Improving a Designed Minibinder Against the Flagellar Chaperone FliS, Step by Step

The target is FliS, a flagellar secretion chaperone from a Clostridia bacterium; proteins of this family hold flagellin subunits ready for export.

Target sequence, FliS: MSLAYNPYSQYKKQAVTTANPGKLLIMLFDGALKFSGRARLAIEENDIEQANNYIKKCQDIIDELTSSLNMDYEISKQLYPLYEYINHQFLQANIHKDTRFLDEADKLLRDFRATWLEASKIVKKSGGELGEQS

Starting binder, a 92-residue minibinder: NEKKEKEKLYQKLKLFIQALALIRKDLMDEYKKEKKSENPDEDELDEILAQIDEVDEDIDNGLDYIKKNKLVPDKEFRKFKKEIKKEIEESD

Backbone model:
Amino acid sequence: MSLAYNPYSQYKKQAVTTANPGKLLIMLFDGALKFSGRARLAIEENDIEQANNYIKKCQDIIDELTSSLNMDYEISKQLYPLYEYINHQFLQANIHKDTRFLDEADKLLRDFRATWLEASKIVKKSGGELGEQS
Amino acid sequence: NEKKEKEKLYQKLKLFIQALALIRKDLMDEYKKEKKSENPDEDELDEILAQIDEVDEDIDNGLDYIKKNKLVPDKEFRKFKKEIKKEIEESD
Repeated sequence: MSLAYNPYSQYKKQAVTTANPGKLLIMLFDGALKFSGRARLAIEENDIEQANNYIKKCQDIIDELTSSLNMDYEISKQLYPLYEYINHQFLQANIHKDTRFLDEADKLLRDFRATWLEASKIVKKSGGELGEQS
Repeated sequence: NEKKEKEKLYQKLKLFIQALALIRKDLMDEYKKEKKSENPDEDELDEILAQIDEVDEDIDNGLDYIKKNKLVPDKEFRKFKKEIKKEIEESD
């Protein structure tokens, strides 16, 4: 089933069944980090075919994020080079079979994920305290 | 120092709010697509609207937090808020 092997499509379908649109982004970053971890193990075991397969799954997630950008939005002008750099790190990891490129990609994904979660927590806490009917 | 911490926090919240506006655009497009289908699913339409409402609340709370805590000068805040409100109006 072609849809079953497309990790972006699977995560997007799961996120649609929740009431939290920010959760899709977290699920996508976690998915990419999961596949990156599996690619790392495959590289360490010299399983080149599985390393390639898992790195391609990482790139599929980042490609979908990139394709969803609208360049009329200022944030997309910042996200596009970030996503392109992450994809370049995954490409380099696959070409060289070198987990240090996975480390760089993972760091950027974790940093963005942490920023998102921190901002979300601040906004939700403020809304509960500041937006409540007094 | 405190000025550097306020700037870092501003950049995090700005990124979050800007990304929420982009997500809101996608949700609005999804809503319009389902509403124009031959047999619109009313439960799905209600769910998408609930998600848009949550995003709008998060955007407003984030903007209010930036202003109340004076994370950036008023001129820069007003420019940013105007940009966000314009993006929302254009997606509606």

All structures and binding effects described here are computed estimates, not measurements, and only experiments could confirm them.

The site on FliS is mostly a nonpolar surface with charged residues around it. Its nonpolar part includes the target's Pro21, Leu25, Ile75, Leu79, Phe112, Trp116, Ala119, Ile122 and Val123. Lys12, Glu118 and Lys124 supply charge, and Tyr73 sits in a loop at one side.

The binder covers this surface mainly with its first helix. There, Leu15 lies against the target's Ile75 and Phe112, Phe16 against Trp116, Ala119, Ser120 and Val123, and Ala19, Leu20 and Ile23 all against Trp116. Lys12 of the binder pairs with the target's Glu118. The second helix adds Glu54 and Asp58, both paired with the target's Lys124, and Tyr65, which rests on Ile122. The third helix contributes little beyond Glu87, near Tyr73.

Each step below mutates the template, meaning the best design so far. A mutation joins the template only if the model ranks the result higher.

Step 1. The mutation is Tyr65 to Ile, on the binder's second helix. It is predicted to be strongly deleterious, so the template stays as it was. In the template, Tyr65 packs against the target's Ile122. With Ile65 the model no longer places the binder reliably, so no new contacts can be read. A likely reason is that isoleucine, though nonpolar, lacks the broad aromatic ring that tyrosine lays on this patch.

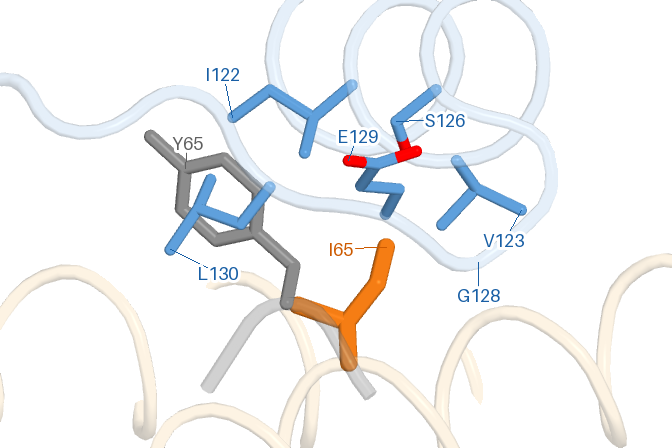
Tyr65 to Ile on the binder, with the old side chain in gray, the new one in orange and target residues including Ile122, Val123 and Ser126 in blue. In every panel, a dashed line is a polar contact in that particular model; a bond that most other predictions lack is treated as absent in the text.

Step 2. Asp58 to Gln, also on the second helix, is disfavored by the calculation, and the template is kept. Asp58 packs on the target's Val123 and Lys124 and forms a salt bridge with Lys124. Glutamine is polar but uncharged, so it cannot keep that salt bridge, which may explain the loss. The mutant's own placement is too uncertain to show what replaces it.

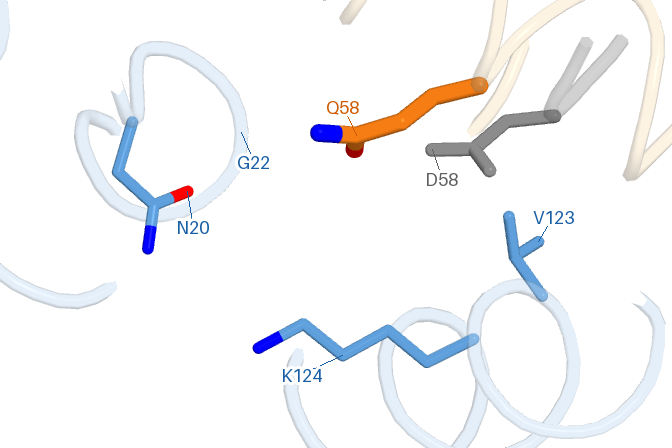
Asp58 to Gln on the binder, near the target's Asn20, Gly22, Val123 and Lys124.

Step 3. Two mutations are made together: Leu15 to Val on the first helix and Asn61 to Glu on the second. The pair is much less likely to bind, by the model, and is not carried forward. Leu15 packs on the target's Ile75 and Phe112, while Asn61 only grazes Val123 and Gly127. Valine is smaller than leucine and may fill the nonpolar patch less well, but the glutamate could also be at fault. The two effects cannot be separated here, and the predicted pose is not dependable enough to help.

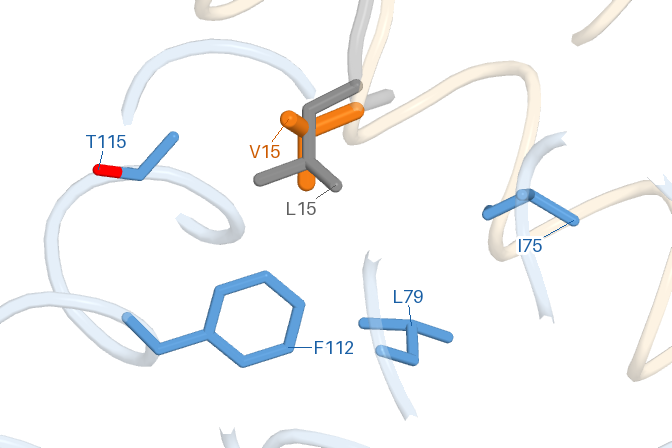
Leu15 to Val on the binder, facing the target's Ile75, Leu79, Phe112 and Thr115.

Step 4. Phe16 to Leu and Gln18 to Leu, both on the first helix, are tried as a pair. Together they are predicted to be strongly deleterious, and the template does not change. Phe16 touches four target residues, Trp116, Ala119, Ser120 and Val123, whereas Gln18 touches only Ile75. Replacing an aromatic ring with a smaller side chain at position 16 is a plausible cause, but the pairing leaves the share of each mutation unknown. The model offers no trustworthy interface for the double mutant.

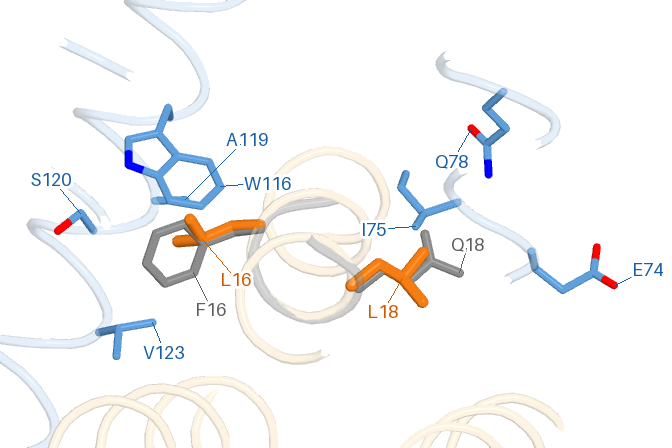
Phe16 to Leu and Gln18 to Leu, laid onto the earlier design's pose, with the target's Ile75, Trp116, Ala119, Ser120 and Val123 among the residues drawn.

Step 5. Ile23 to Lys, on the first helix, is strongly disfavored by the calculation. The template keeps Ile23, which packs on the target's Trp116. Lysine brings a positive charge to a nonpolar contact, and the target's own Lys12 is nearby, so the charge is probably unwelcome. No well-defined arrangement of the mutant emerges.

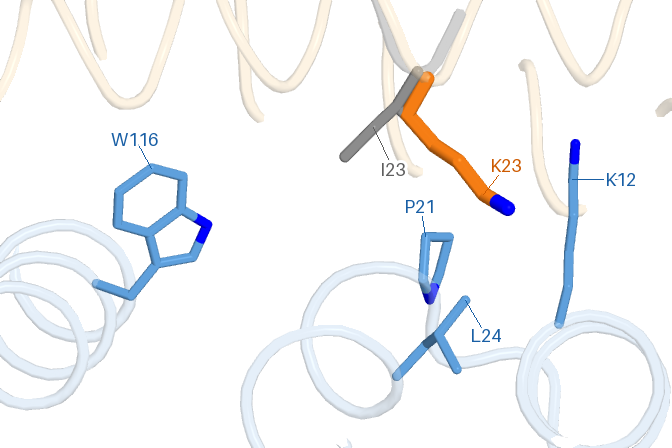
Ile23 to Lys on the binder, near the target's Lys12, Pro21, Leu24 and Trp116.

Step 6. Leu20 to Pro, in the middle of the first helix, is far less likely to bind, by the model, and is set aside. Leu20 is another of the residues resting on the target's Trp116. Proline gives up much of that nonpolar side chain and also tends to disrupt helices. Since this helix carries most of the interface, damage to it could cost far more than one contact. The predicted complex is accordingly uncertain.

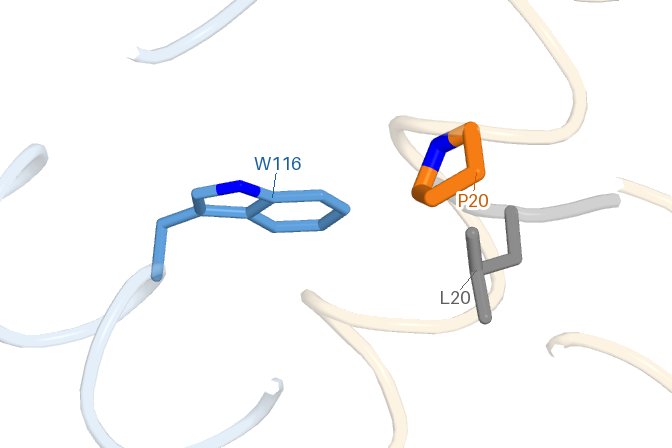
Leu20 to Pro on the binder, beside the target's Trp116.

Step 7. Leu15 to Glu returns to a position seen in step 3, this time alone. It is predicted to be deleterious, and Leu15 remains in the template. The leucine sits on the target's Ile75 and Phe112, both nonpolar. Glutamate puts a negative charge there, with no contact in the template suggesting a partner for it, which is a reasonable explanation for the result. The mutant's pose cannot be trusted in detail.

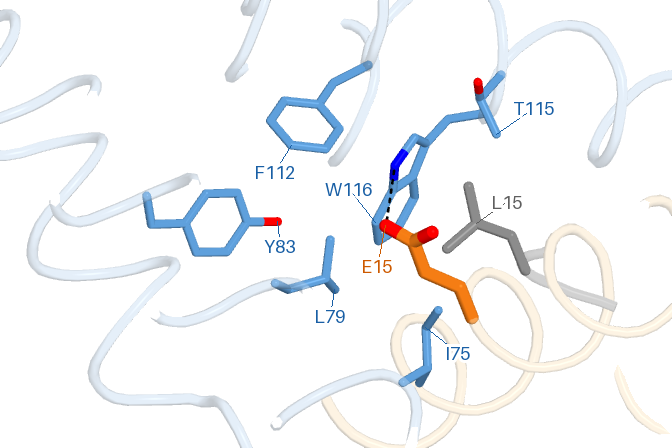
Leu15 to Glu on the binder, against the target's Ile75, Leu79, Phe112 and Trp116, among others.

Step 8. Glu54 to His and Tyr65 to Phe, both on the second helix, are made together. The pair is disfavored by the calculation, so neither is kept. Glu54 forms a salt bridge with the target's Lys124, and histidine cannot supply the negative charge this needs. Phenylalanine keeps the ring of Tyr65 but loses its hydroxyl. The lost charge may matter, yet the test does not show which mutation does the harm, and the interface is not confidently modelled.

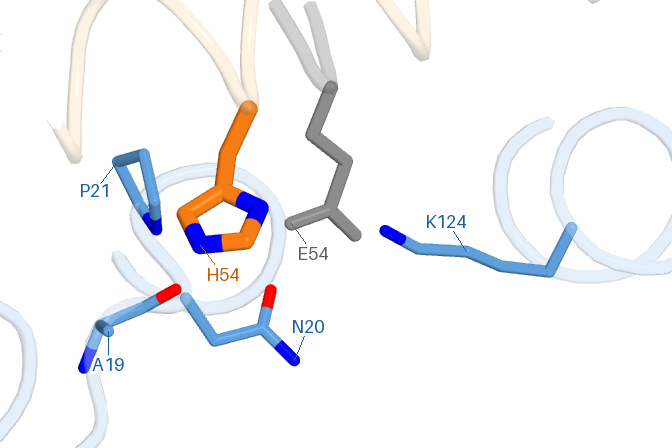
Glu54 to His on the binder, near the target's Ala19, Asn20, Pro21 and Lys124.

Step 9. Ile23 to Met, at the position where lysine was tried, is predicted to be beneficial and enters the template. Ile23 touches only the target's Trp116; Met23 keeps that contact and adds Leu25. Methionine is nonpolar, long and flexible, which probably lets it cover more of this surface. Elsewhere, the binder's Glu30 gains a salt bridge with the target's Lys12.

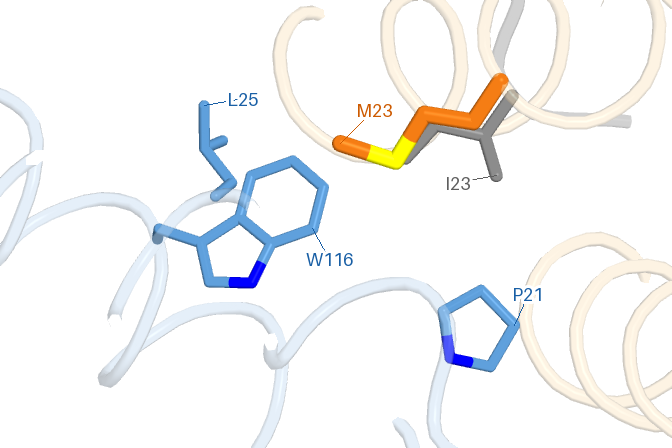
Ile23 to Met on the binder, with the target's Pro21, Leu25 and Trp116.

Step 10. Ala21 to Ser, on the first helix, is favored by the calculation and becomes part of the template. Both the old and the new side chain make only slight contact with the target's Tyr73. The contacts therefore do not explain the gain.

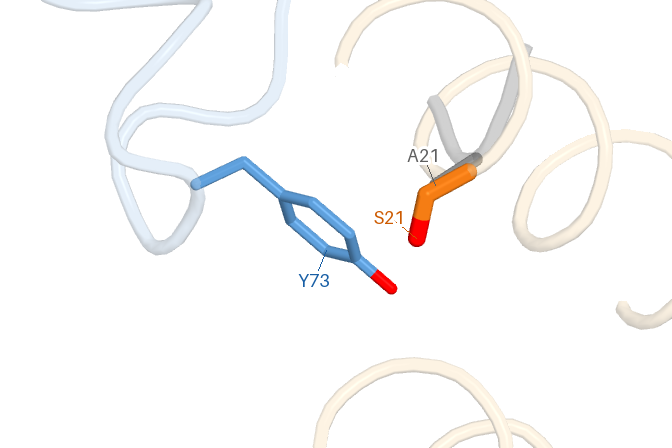
Ala21 to Ser on the binder, close to the target's Tyr73.

Step 11. Ala19 to Ile, on the first helix, is more likely to bind, by the model, and is carried forward. Ala19 reaches only the target's Trp116, while Ile19 packs on Leu79, Phe112 and Trp116. The larger nonpolar side chain plausibly fills space that alanine left open. The binder's Gln51 also gains packing on Val16 and hydrogen bonds to the backbone of the target's Ala15 and Val16, while Asn61 loses its packing on Val123.

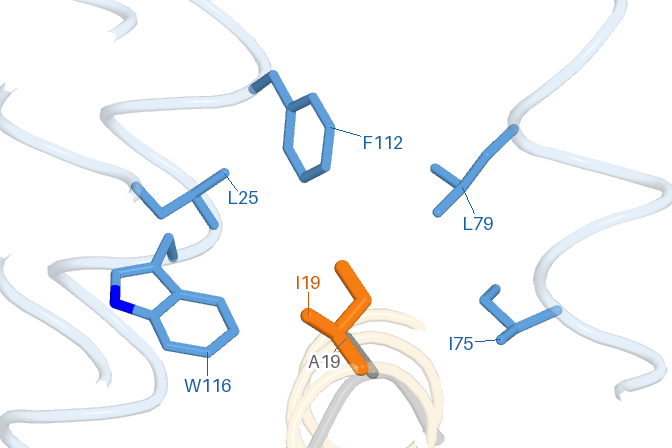
Ala19 to Ile on the binder, among the target's Leu25, Ile75, Leu79, Phe112 and Trp116.

Step 12. Met23 to Leu revisits the methionine now in the template. It is predicted to be deleterious, and Met23 stays. Met23 packs on the target's Pro21, Leu25 and Trp116; Leu23 only brushes Pro21 and Trp116 and no longer reaches Leu25. Both residues are nonpolar, so the shorter reach of leucine is the likelier cause.

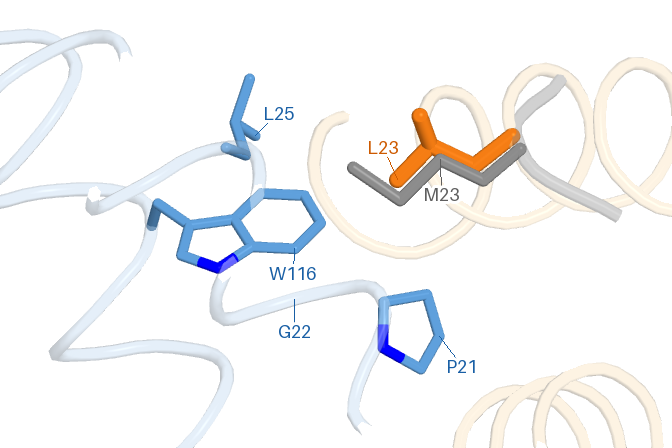
Met23 to Leu on the binder, with the target's Pro21, Gly22, Leu25 and Trp116.

Step 13. Asp58 to Tyr, where glutamine was tried earlier, is predicted to be neutral, and the template keeps Asp58. Tyr58 still packs on the target's Val123 but gives up the salt bridge with Lys124. Around it, Glu54 also loses its salt bridge with Lys124 and packs on Pro21 instead, Leu13 gains Ile122, Met23 loses Leu25, and Gln51 loses Pro21. Tyrosine's large ring may partly make up for the missing charge, something glutamine could not offer.

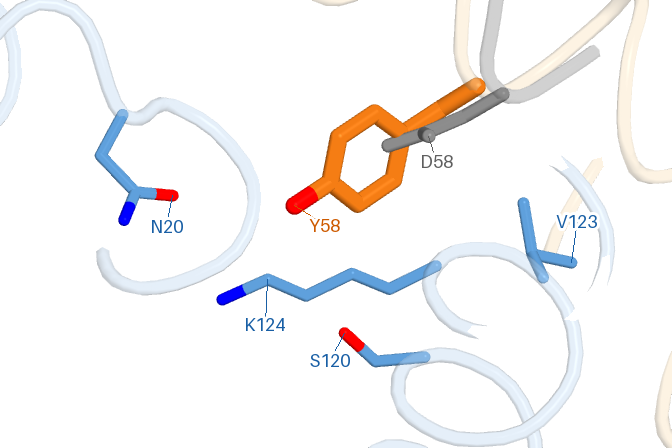
Asp58 to Tyr on the binder, near the target's Asn20, Ser120, Val123 and Lys124.

Step 14. Leu15 to Phe and Phe16 to Tyr, neighbors on the first helix, are made together. The pair is predicted to be beneficial and joins the template. Phe15 keeps the target's Ile75 and Phe112 and adds Thr115. Tyr16 keeps all four contacts of Phe16 and adds a hydrogen bond to Ser120. Gln51 loses its hydrogen bond to the backbone of Ala15. A larger ring at 15 and a new polar contact at 16 both fit the gain, but their shares are unknown.

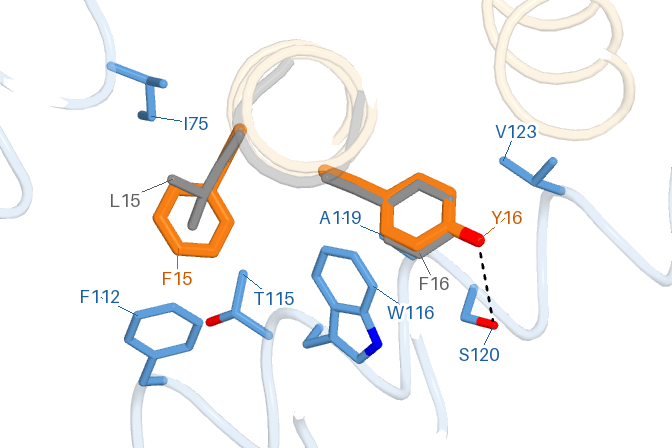
Leu15 to Phe and Phe16 to Tyr on the binder, with the target's Ile75, Phe112, Thr115, Trp116 and Ser120 among the residues drawn.

Step 15. Phe15 to Met, testing one half of the previous pair, makes almost no difference in the calculation, and the template keeps Phe15. Met15 still packs on the target's Phe112 and Thr115 but loses Ile75. Methionine is also large and nonpolar, which probably makes it a fair substitute.

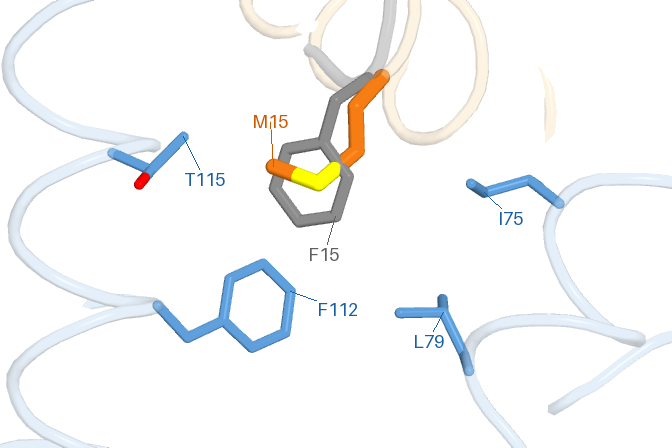
Phe15 to Met on the binder, facing the target's Ile75, Leu79, Phe112 and Thr115.

Step 16. Glu47 to Gln, on the second helix, is predicted to be neutral and is not adopted. Glu47 lightly touches the target's Val16 and Thr17; Gln47 lightly touches Val16 alone. With so little contact either way, and no salt bridge to lose, a small effect is unsurprising.

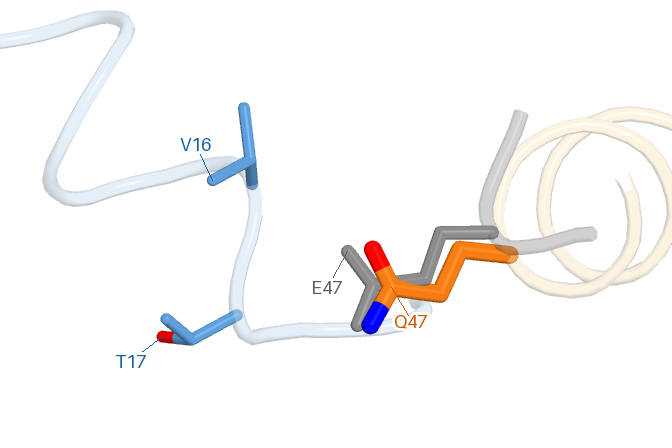
Glu47 to Gln on the binder, at the edge of the target's Val16 and Thr17.

Step 17. Leu9 to Val, near the start of the first helix, leaves predicted binding about level, so Leu9 is retained. Either side chain only skims the target's Ile122. Leu13 picks up packing on that same residue, but this brings no clear predicted benefit.

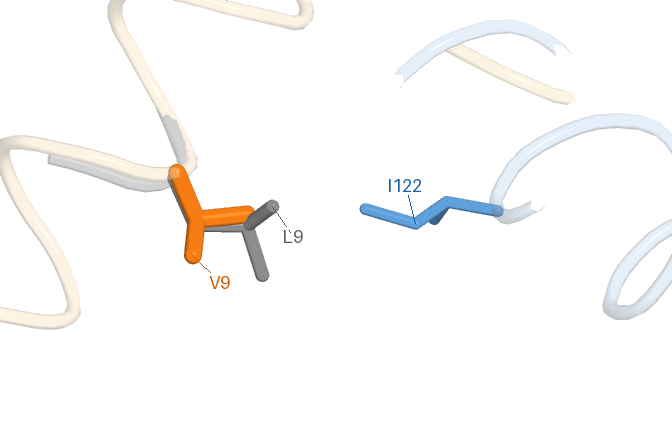
Leu9 to Val on the binder, beside the target's Ile122.

The best design is therefore the template left by step 14. It carries Phe15, Tyr16, Ile19, Ser21 and Met23, all on the first helix, and is predicted to bind far better than the starting binder, with a confidently modelled interface.

Final binder: NEKKEKEKLYQKLKFYIQILSLMRKDLMDEYKKEKKSENPDEDELDEILAQIDEVDEDIDNGLDYIKKNKLVPDKEFRKFKKEIKKEIEESD

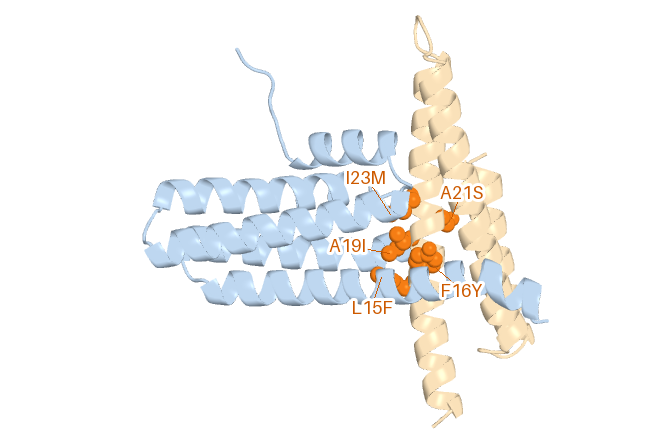
The whole final complex, with the target in pale blue, the binder in pale orange and the changed side chains as orange spheres.

What do the predictions favor against this target? Above all, a first helix with a well-filled nonpolar face. Position 15 favors a large nonpolar side chain: phenylalanine and methionine score alike, while glutamate is disfavored. Valine also fared badly, though only alongside another mutation. Position 16 appears to suit an aromatic residue, and tyrosine can add a hydrogen bond to the target's Ser120, but every test there was paired. Position 19 favors isoleucine over alanine, reaching the target's Leu79, Phe112 and Trp116. Position 23 favors methionine over isoleucine, leucine and especially lysine. Position 20 should stay leucine rather than proline.

The second helix works best, in these predictions, with acidic residues facing the target's Lys124. Asp58 is preferred to glutamine, although tyrosine is tolerated; Glu54 probably helps, but its only mutation came with another. Tyr65 is clearly preferred to isoleucine, while phenylalanine there remains untested on its own.

The things to avoid are charge against the nonpolar patch, side chains too small or short to cover it, and proline within the first helix. Positions that barely touch the target, such as 9 and 47, offer little in the changes tried, yet serine at 21 is a reminder that a predicted gain can come without a visible reason.